# Shaping a minibinder against the toxin CcdB

The target, CcdB from Devosia (possibly one domain of it): MAQFDVYHVDGTLLLDIQTDLLGLFPSRLVAPLRKQDIELSPHHRLNPRLTVLGEPHVLVIQHLSAVRTSILGRPVDNLDRYYDEIKSAYDMIFNGF

The starting binder, 76 residues long: SSLLDGVKDAAEIFRDGDNSIYAFIYNFDGDDYPILFSVDGDDEIEKIVIVSDEEVPPEVAELAHEIAAELYRALQ

The two are predicted to dock like this:
């Protein structure tokens, strides 16, 4: 498993944001990818629109959670191509956008 | 340690040169609080942000820095 691997868990797409460094727990830090244009219009940089499995999704980076590694299965996509957009979203959390 | 009893996970999420970003999930009174912290090139915590759509309990806010410091040491 690698940073920005996407998993499909119980009907939800989850983005693994954790680096390749060993975490403290047998879990990964993930954020949801929502299929649909449910608009978060004023927060486009905080909640970027990313293409996942050929479909537009919105990353809801503030809904961070921990998921046990054992339930993740095989990744269905990887969003490393969106590194700059994802990092910019976290930068906005720290800067108070 | 009792300081980390509420922590459900912790890891590095970004590294850019000497600067890094870490995240952890802290459970307090049945609710999970995602917390992010940044670390500079001198191993100093620069910023801590508690990510919540709701009011953050003062207990979580008061402990966040001390928990982040402990987690940073454990992740080294």

The binder's first strand runs from target Phe25 and Ser27, past Gln18 and Thr19, to a helical surface bearing Tyr83, Lys87 and Tyr90. Its other strands cover a hydrophobic patch around target Leu64, Ile93 and Phe94, and its helix lies near target Leu24.

All structures and binding effects here come from computation, not measurement. Each candidate adds a mutation to the running best, and the mutation is carried forward only if the modelled interface improves.

## The first strand and the sheet near target Phe94

What does D9G do to the starting design? Binder Asp9, in the first strand, hydrogen-bonds to target Ser27 and rests against Phe25, Leu29 and Ala66.

Result: The modelled interface improves, and this candidate becomes the running best. Gly9 makes little contact, but the backbone of binder Lys8 now bonds to target Ser27, and binder Ala10 meets target Phe25. Removing a charge from mostly nonpolar surroundings may let the strand settle.

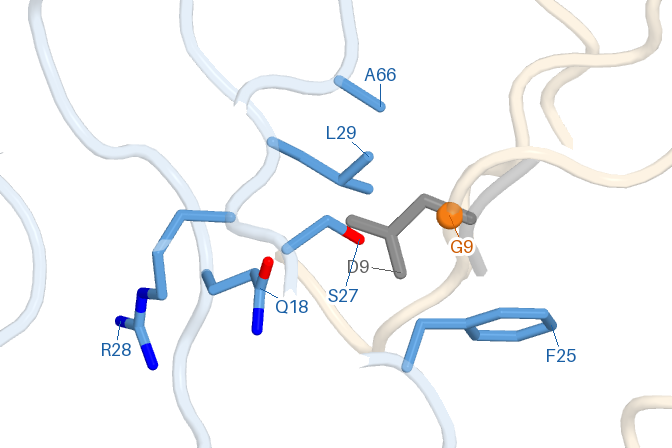
D9G near target Phe25, Ser27, Leu29 and Ala66, with the old side chain gray, the new orange and target residues blue. Here and below, any dashes link polar atoms that lie close in one sampled model; a bond that most other predictions lack is treated as absent in the text.

How does F37I fare? Binder Phe37, in the third strand, only grazes target Phe94.

Result: Predicted binding is weaker. Ile37 is just as peripheral, so the contacts do not explain the loss.

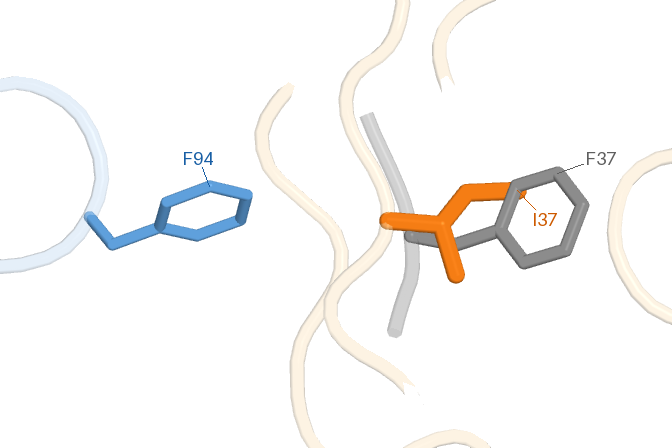
F37I beside target Phe94.

What follows from the charge reversal K47E? Binder Lys47, in the fourth strand, lies against target Phe94 and hydrogen-bonds to its backbone.

Result: Predicted binding is essentially unchanged, and Lys47 stays. Glu47 loses the hydrogen bond but still touches target Phe94, suggesting that the bond contributes little.

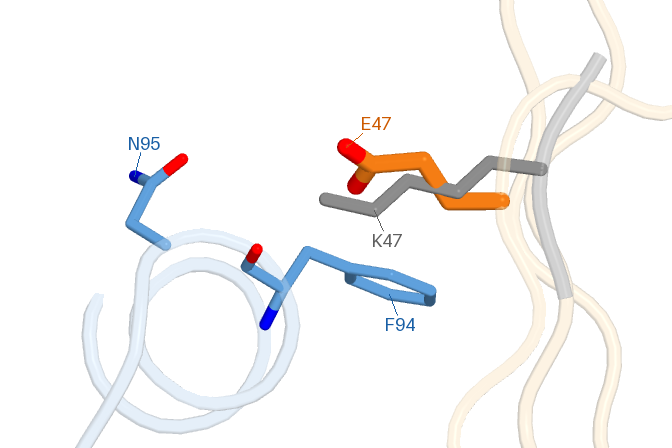
K47E beside target Phe94 and Asn95.

## The first strand, second strand and helix

What is the effect of F14L? Binder Phe14, in the first strand, sits among target Phe4, Tyr83, Ile86, Lys87 and Tyr90.

Result: The modelled interface deteriorates sharply. Leu14 reaches only target Tyr83 and Lys87. It probably gives up the ring's broad contact without supplying any other interaction in return.

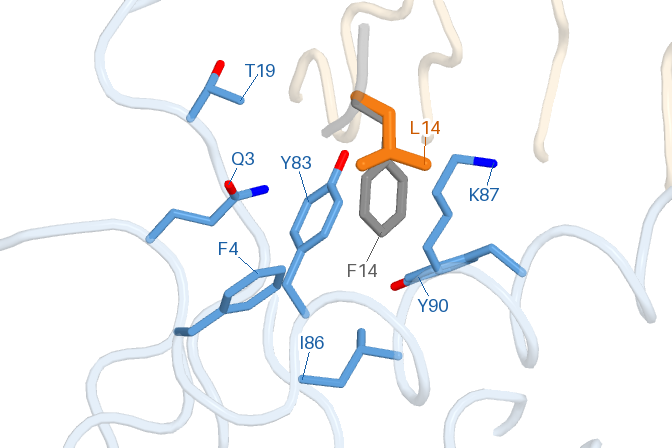
F14L among target Phe4, Tyr83, Ile86, Lys87 and Tyr90.

What happens with A11W? Binder Ala11, midway along the first strand, touches target Gln18.

Result: This mutation is expected to hurt greatly. Trp11 hydrogen-bonds to target Gln18 and reaches Arg28 and Leu29, while binder Phe14 loses target Phe4. The large ring may disturb how the strand sits, despite its added contacts.

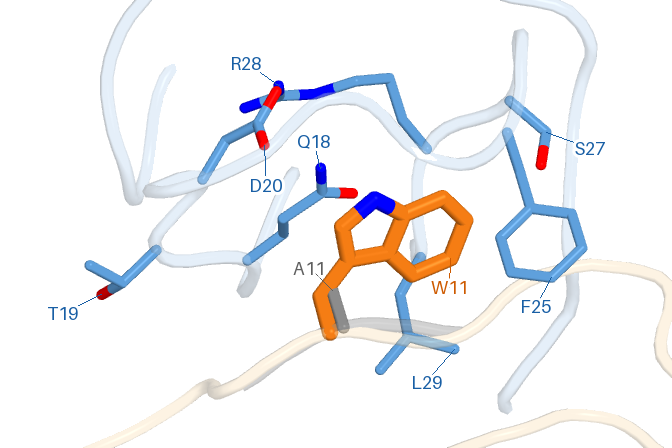
A11W near target Gln18, Arg28 and Leu29.

Does A74G matter? Binder Ala74, in the helix, makes only faint contact with target Leu24.

Result: The modelled interface holds about level, and Ala74 is retained. Gly74 likewise just brushes target Leu24, which suggests a marginal role for this position.

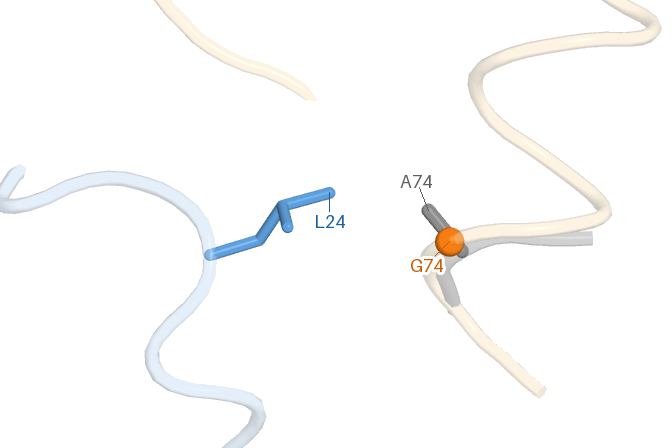
A74G beside target Leu24.

What about F14D? This puts a small acid in place of binder Phe14, whose ring contacts target Phe4, Tyr83, Ile86, Lys87 and Tyr90.

Result: Predicted binding is stronger, and F14D joins D9G in the running best. Asp14 hydrogen-bonds to target Tyr83 and Tyr90 and takes over a salt bridge with target Lys87 from binder Asp16. These polar partners apparently more than repay the lost ring, which leucine could not do.

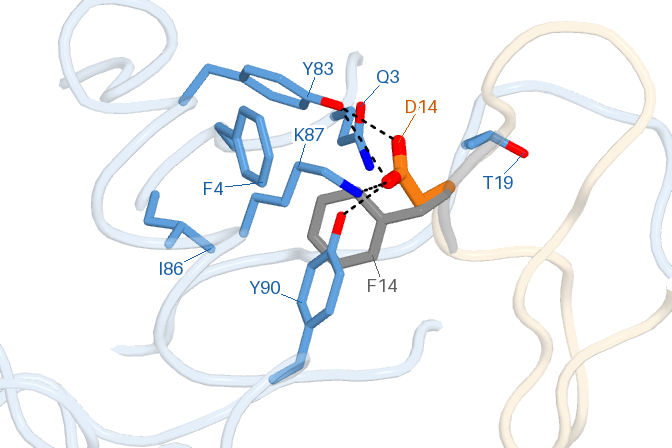
F14D among target Tyr83, Lys87 and Tyr90.

How does the first strand respond to E12S? Binder Glu12 pairs its backbone with that of target Thr19 and lies against Thr19 and Leu21.

Result: Predicted binding is much weaker. The Ser12 backbone bonds to target Gln3 instead, and binder Asp14 loses its hydrogen bonds to target Tyr83 and Tyr90. The longer glutamate may help keep the strand aligned.

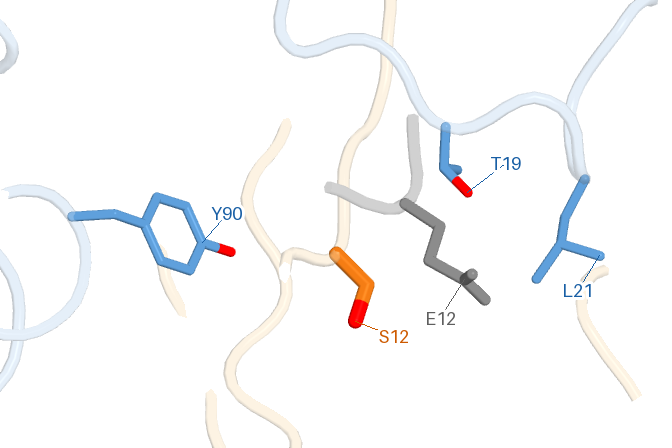
E12S near target Thr19, Leu21 and Tyr90.

What comes of A23L? Binder Ala23, in the second strand, scarcely reaches target Leu29 and Leu64.

Result: The modelled interface deteriorates markedly. Leu23 contacts target Leu64 and Tyr90, but binder Glu12 loses its backbone pairing with target Thr19. Filling this space seems to displace the first strand.

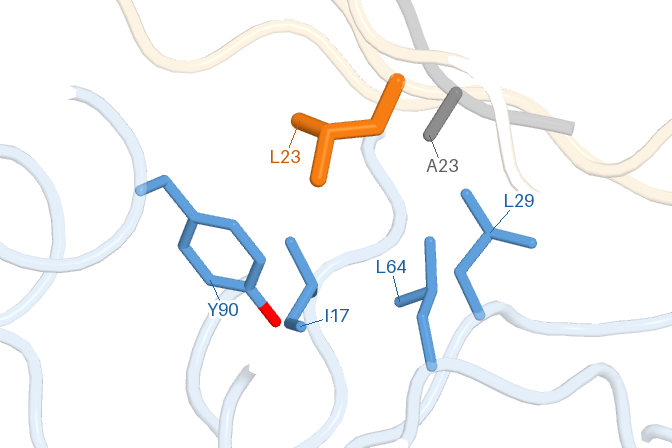
A23L among target Ile17, Leu29, Leu64 and Tyr90.

Is A10L expected to help or hurt? Binder Ala10, in the first strand, rests on target Phe25.

Result: It is expected to hurt. Leu10 keeps target Phe25, adds Leu22 and pairs with the Thr19 backbone in place of binder Glu12. Binder Ile13 also loses its bond to target Gln3, so a shifted strand probably outweighs the extra packing.

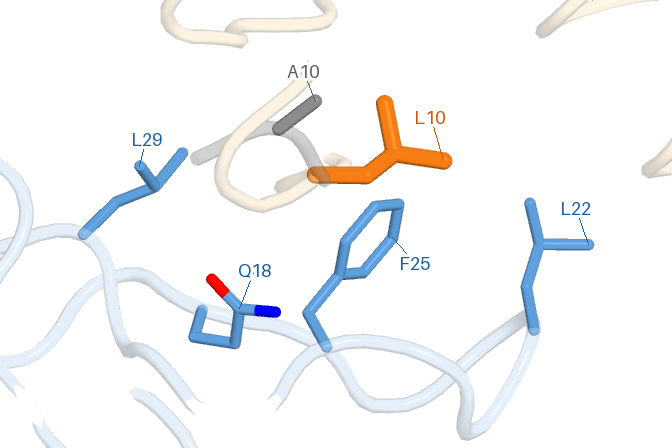
A10L near target Gln18, Leu22 and Phe25.

## The hydrophobic patch and the strand beside it

What does L36F change? Binder Leu36, in the third strand, sits against target Ile93 and Phe94.

Result: The modelled interface improves, so the running best now carries D9G+F14D+L36F. Phe36 keeps those contacts and extends to target Ile61 and Leu64, although binder Asp14 loses its hydrogen bond to target Tyr90. The larger ring likely covers the nonpolar patch more fully.

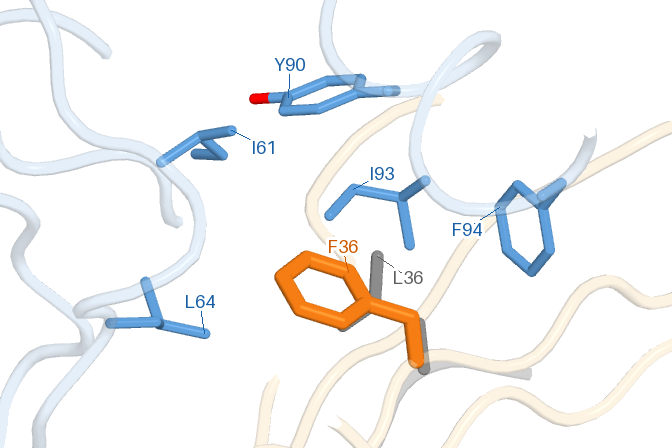
L36F among target Ile61, Leu64, Ile93 and Phe94.

How does A11T fare? Binder Ala11, which touches target Gln18, gives way to a branched, polar residue.

Result: Predicted binding is far weaker. Thr11 hydrogen-bonds to target Gln3 and the backbones of Ile17 and Thr19, while binder Glu12 loses its pairing with target Thr19 and binder Ile13 its bond to target Gln3. The new bonds appear to compete with the existing ones.

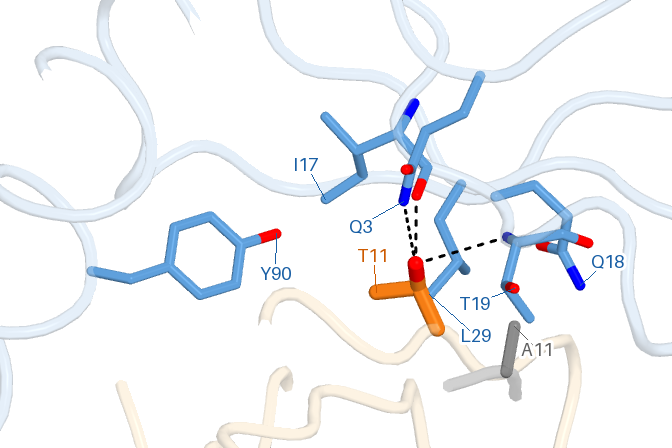
A11T near target Gln3, Ile17, Gln18 and Thr19.

What happens with I13H? Binder Ile13, in the first strand, contacts target Ile17 and Tyr90, and its backbone bonds to target Gln3.

Result: The modelled interface deteriorates severely. His13 lies instead among target Phe4, Tyr83, Ile86, Lys87 and Tyr90, and binder Asp14 loses target Tyr83. Target Thr19 now pairs with binder Ala10, suggesting that the strand has slipped.

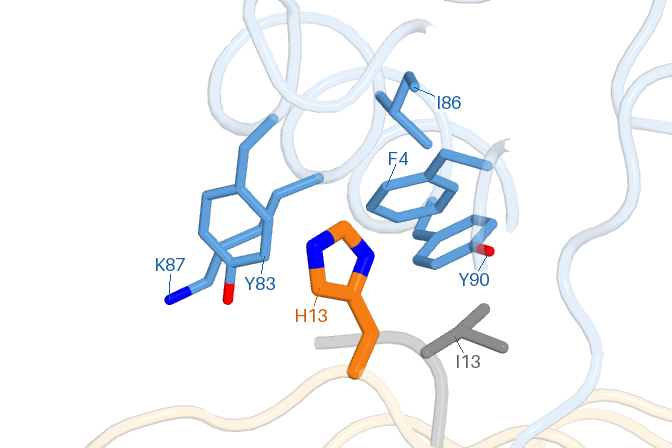
I13H near target Tyr83, Lys87 and Tyr90, with the old binder overlaid on the new pose.

Does F37Y make a difference? It adds a hydroxyl to binder Phe37, which has only slight contact with target Phe94.

Result: Much weaker binding is predicted. Tyr37 still hardly meets the target, yet the first strand loses backbone bonds from Glu12 to target Thr19 and from Ile13 to target Gln3. Both mutations here may act through the binder's own fold, though the local contacts cannot establish that.

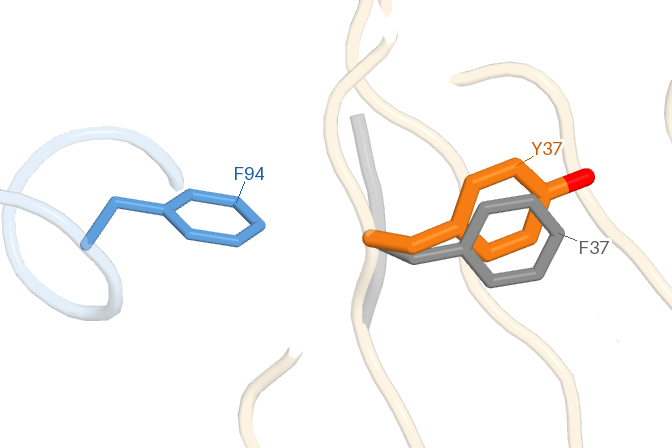
F37Y beside target Phe94.

What does I13E do? It places an acid where binder Ile13 meets target Ile17 and Tyr90.

Result: It is expected to hurt badly. Glu13 hydrogen-bonds to target Gln3 and touches Tyr83 and Tyr90, but leaves Ile17. As with histidine, binder Glu12 and Asp14 lose bonds to the target, so isoleucine's nonpolar contact probably anchors the strand.

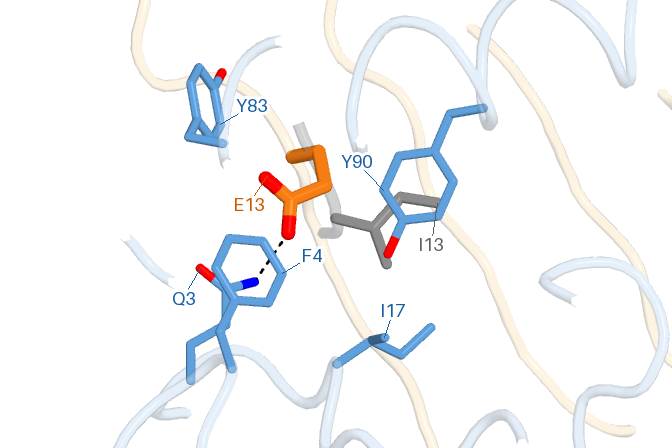
I13E near target Gln3, Ile17, Tyr83 and Tyr90, with the old binder overlaid on the new pose.

What follows from I21F? Binder Ile21, in the second strand, lies against target Tyr90 and Phe94.

Result: The modelled interface deteriorates greatly. Phe21 additionally reaches target Lys87 and Asp91, but binder Asp14 loses target Tyr90 and the first strand's backbone pairing shifts. The ring may crowd the surface that strand needs.

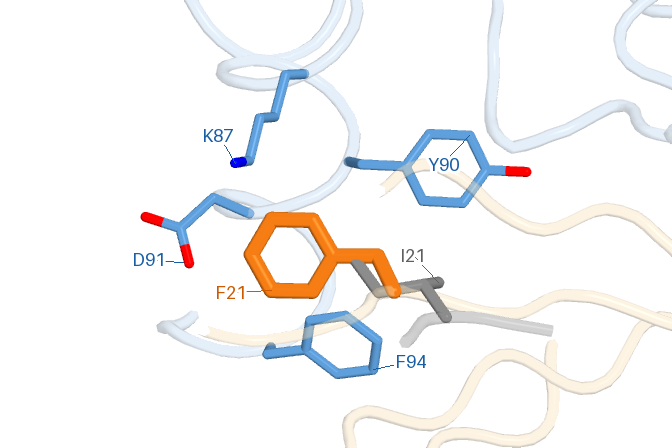
I21F among target Lys87, Tyr90, Asp91 and Phe94.

How does F36Y compare? Binder Phe36 spans target Ile61, Leu64, Ile93 and Phe94.

Result: Predicted binding is about the same, and Phe36 stays. Tyr36 trades packing against target Ile61 for a hydrogen bond to its backbone and keeps the other contacts. The shared ring seems to be what matters.

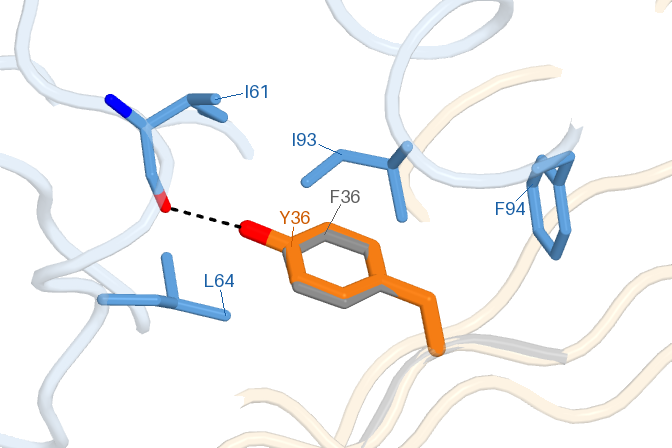
F36Y among target Ile61, Leu64, Ile93 and Phe94.

## Around target Ser27 and Leu29

What is the effect of G9K? Binder Gly9 only skims target Phe25, Ser27, Leu29 and Ala66.

Result: Predicted binding weakens drastically. The binder cannot be placed reliably, so no new contacts can be read. Since glycine also outperforms aspartate, this spot may have little tolerance for bulk or charge.

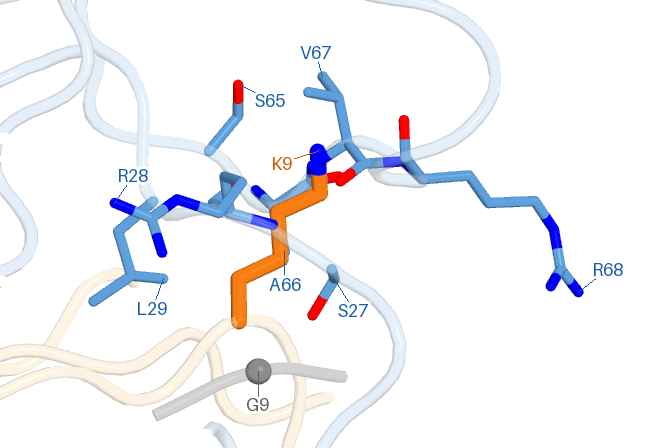
G9K overlaid on the earlier design's pose, near target Ser27, Leu29, Ala66 and Arg68.

What comes of A11Y? It sets an aromatic ring where binder Ala11 touches target Gln18.

Result: The modelled interface deteriorates steeply. Tyr11 hydrogen-bonds to target Ser27 and contacts Gln18, Arg28 and Leu29, but binder Lys8 loses its bond to target Ser27 and binder Ala10 leaves target Phe25. As with tryptophan and threonine, a larger residue seems to gain contacts at its neighbours' expense.

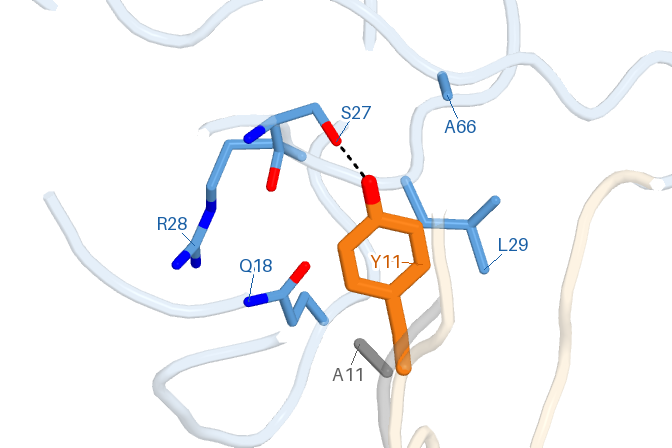
A11Y near target Gln18, Ser27, Arg28 and Leu29.

## The whole interface

The overall best is D9G+F14D+L36F, with a confidently modelled interface and far stronger predicted binding than the start.

Its sequence: SSLLDGVKGAAEIDRDGDNSIYAFIYNFDGDDYPIFFSVDGDDEIEKIVIVSDEEVPPEVAELAHEIAAELYRALQ

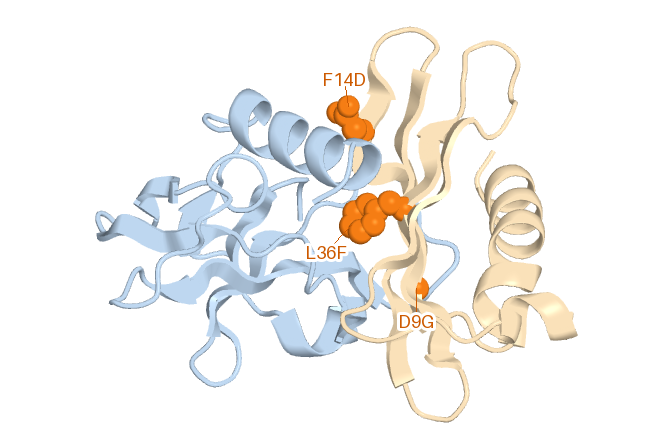
The final complex, with the target pale blue, the binder pale orange and the mutated side chains as orange spheres.

What does this target want from a binder? The predictions favor a first strand held by backbone hydrogen bonds, from binder Lys8, Glu12 and Ile13 to target Ser27, Thr19 and Gln3 respectively. Along it they prefer glycine at position 9, small alanines at 10 and 11, glutamate over serine at 12, nonpolar isoleucine at 13, and aspartate at 14 facing target Tyr83 and Lys87. Over target Ile61, Leu64, Ile93 and Phe94, they favor an aromatic ring at binder position 36.

Binder positions 47 and 74 tolerate the mutations tried. The predictions argue against enlarging binder Ile21 or Ala23, replacing binder Phe37, or adding side-chain contacts at the cost of the first strand's backbone pairing.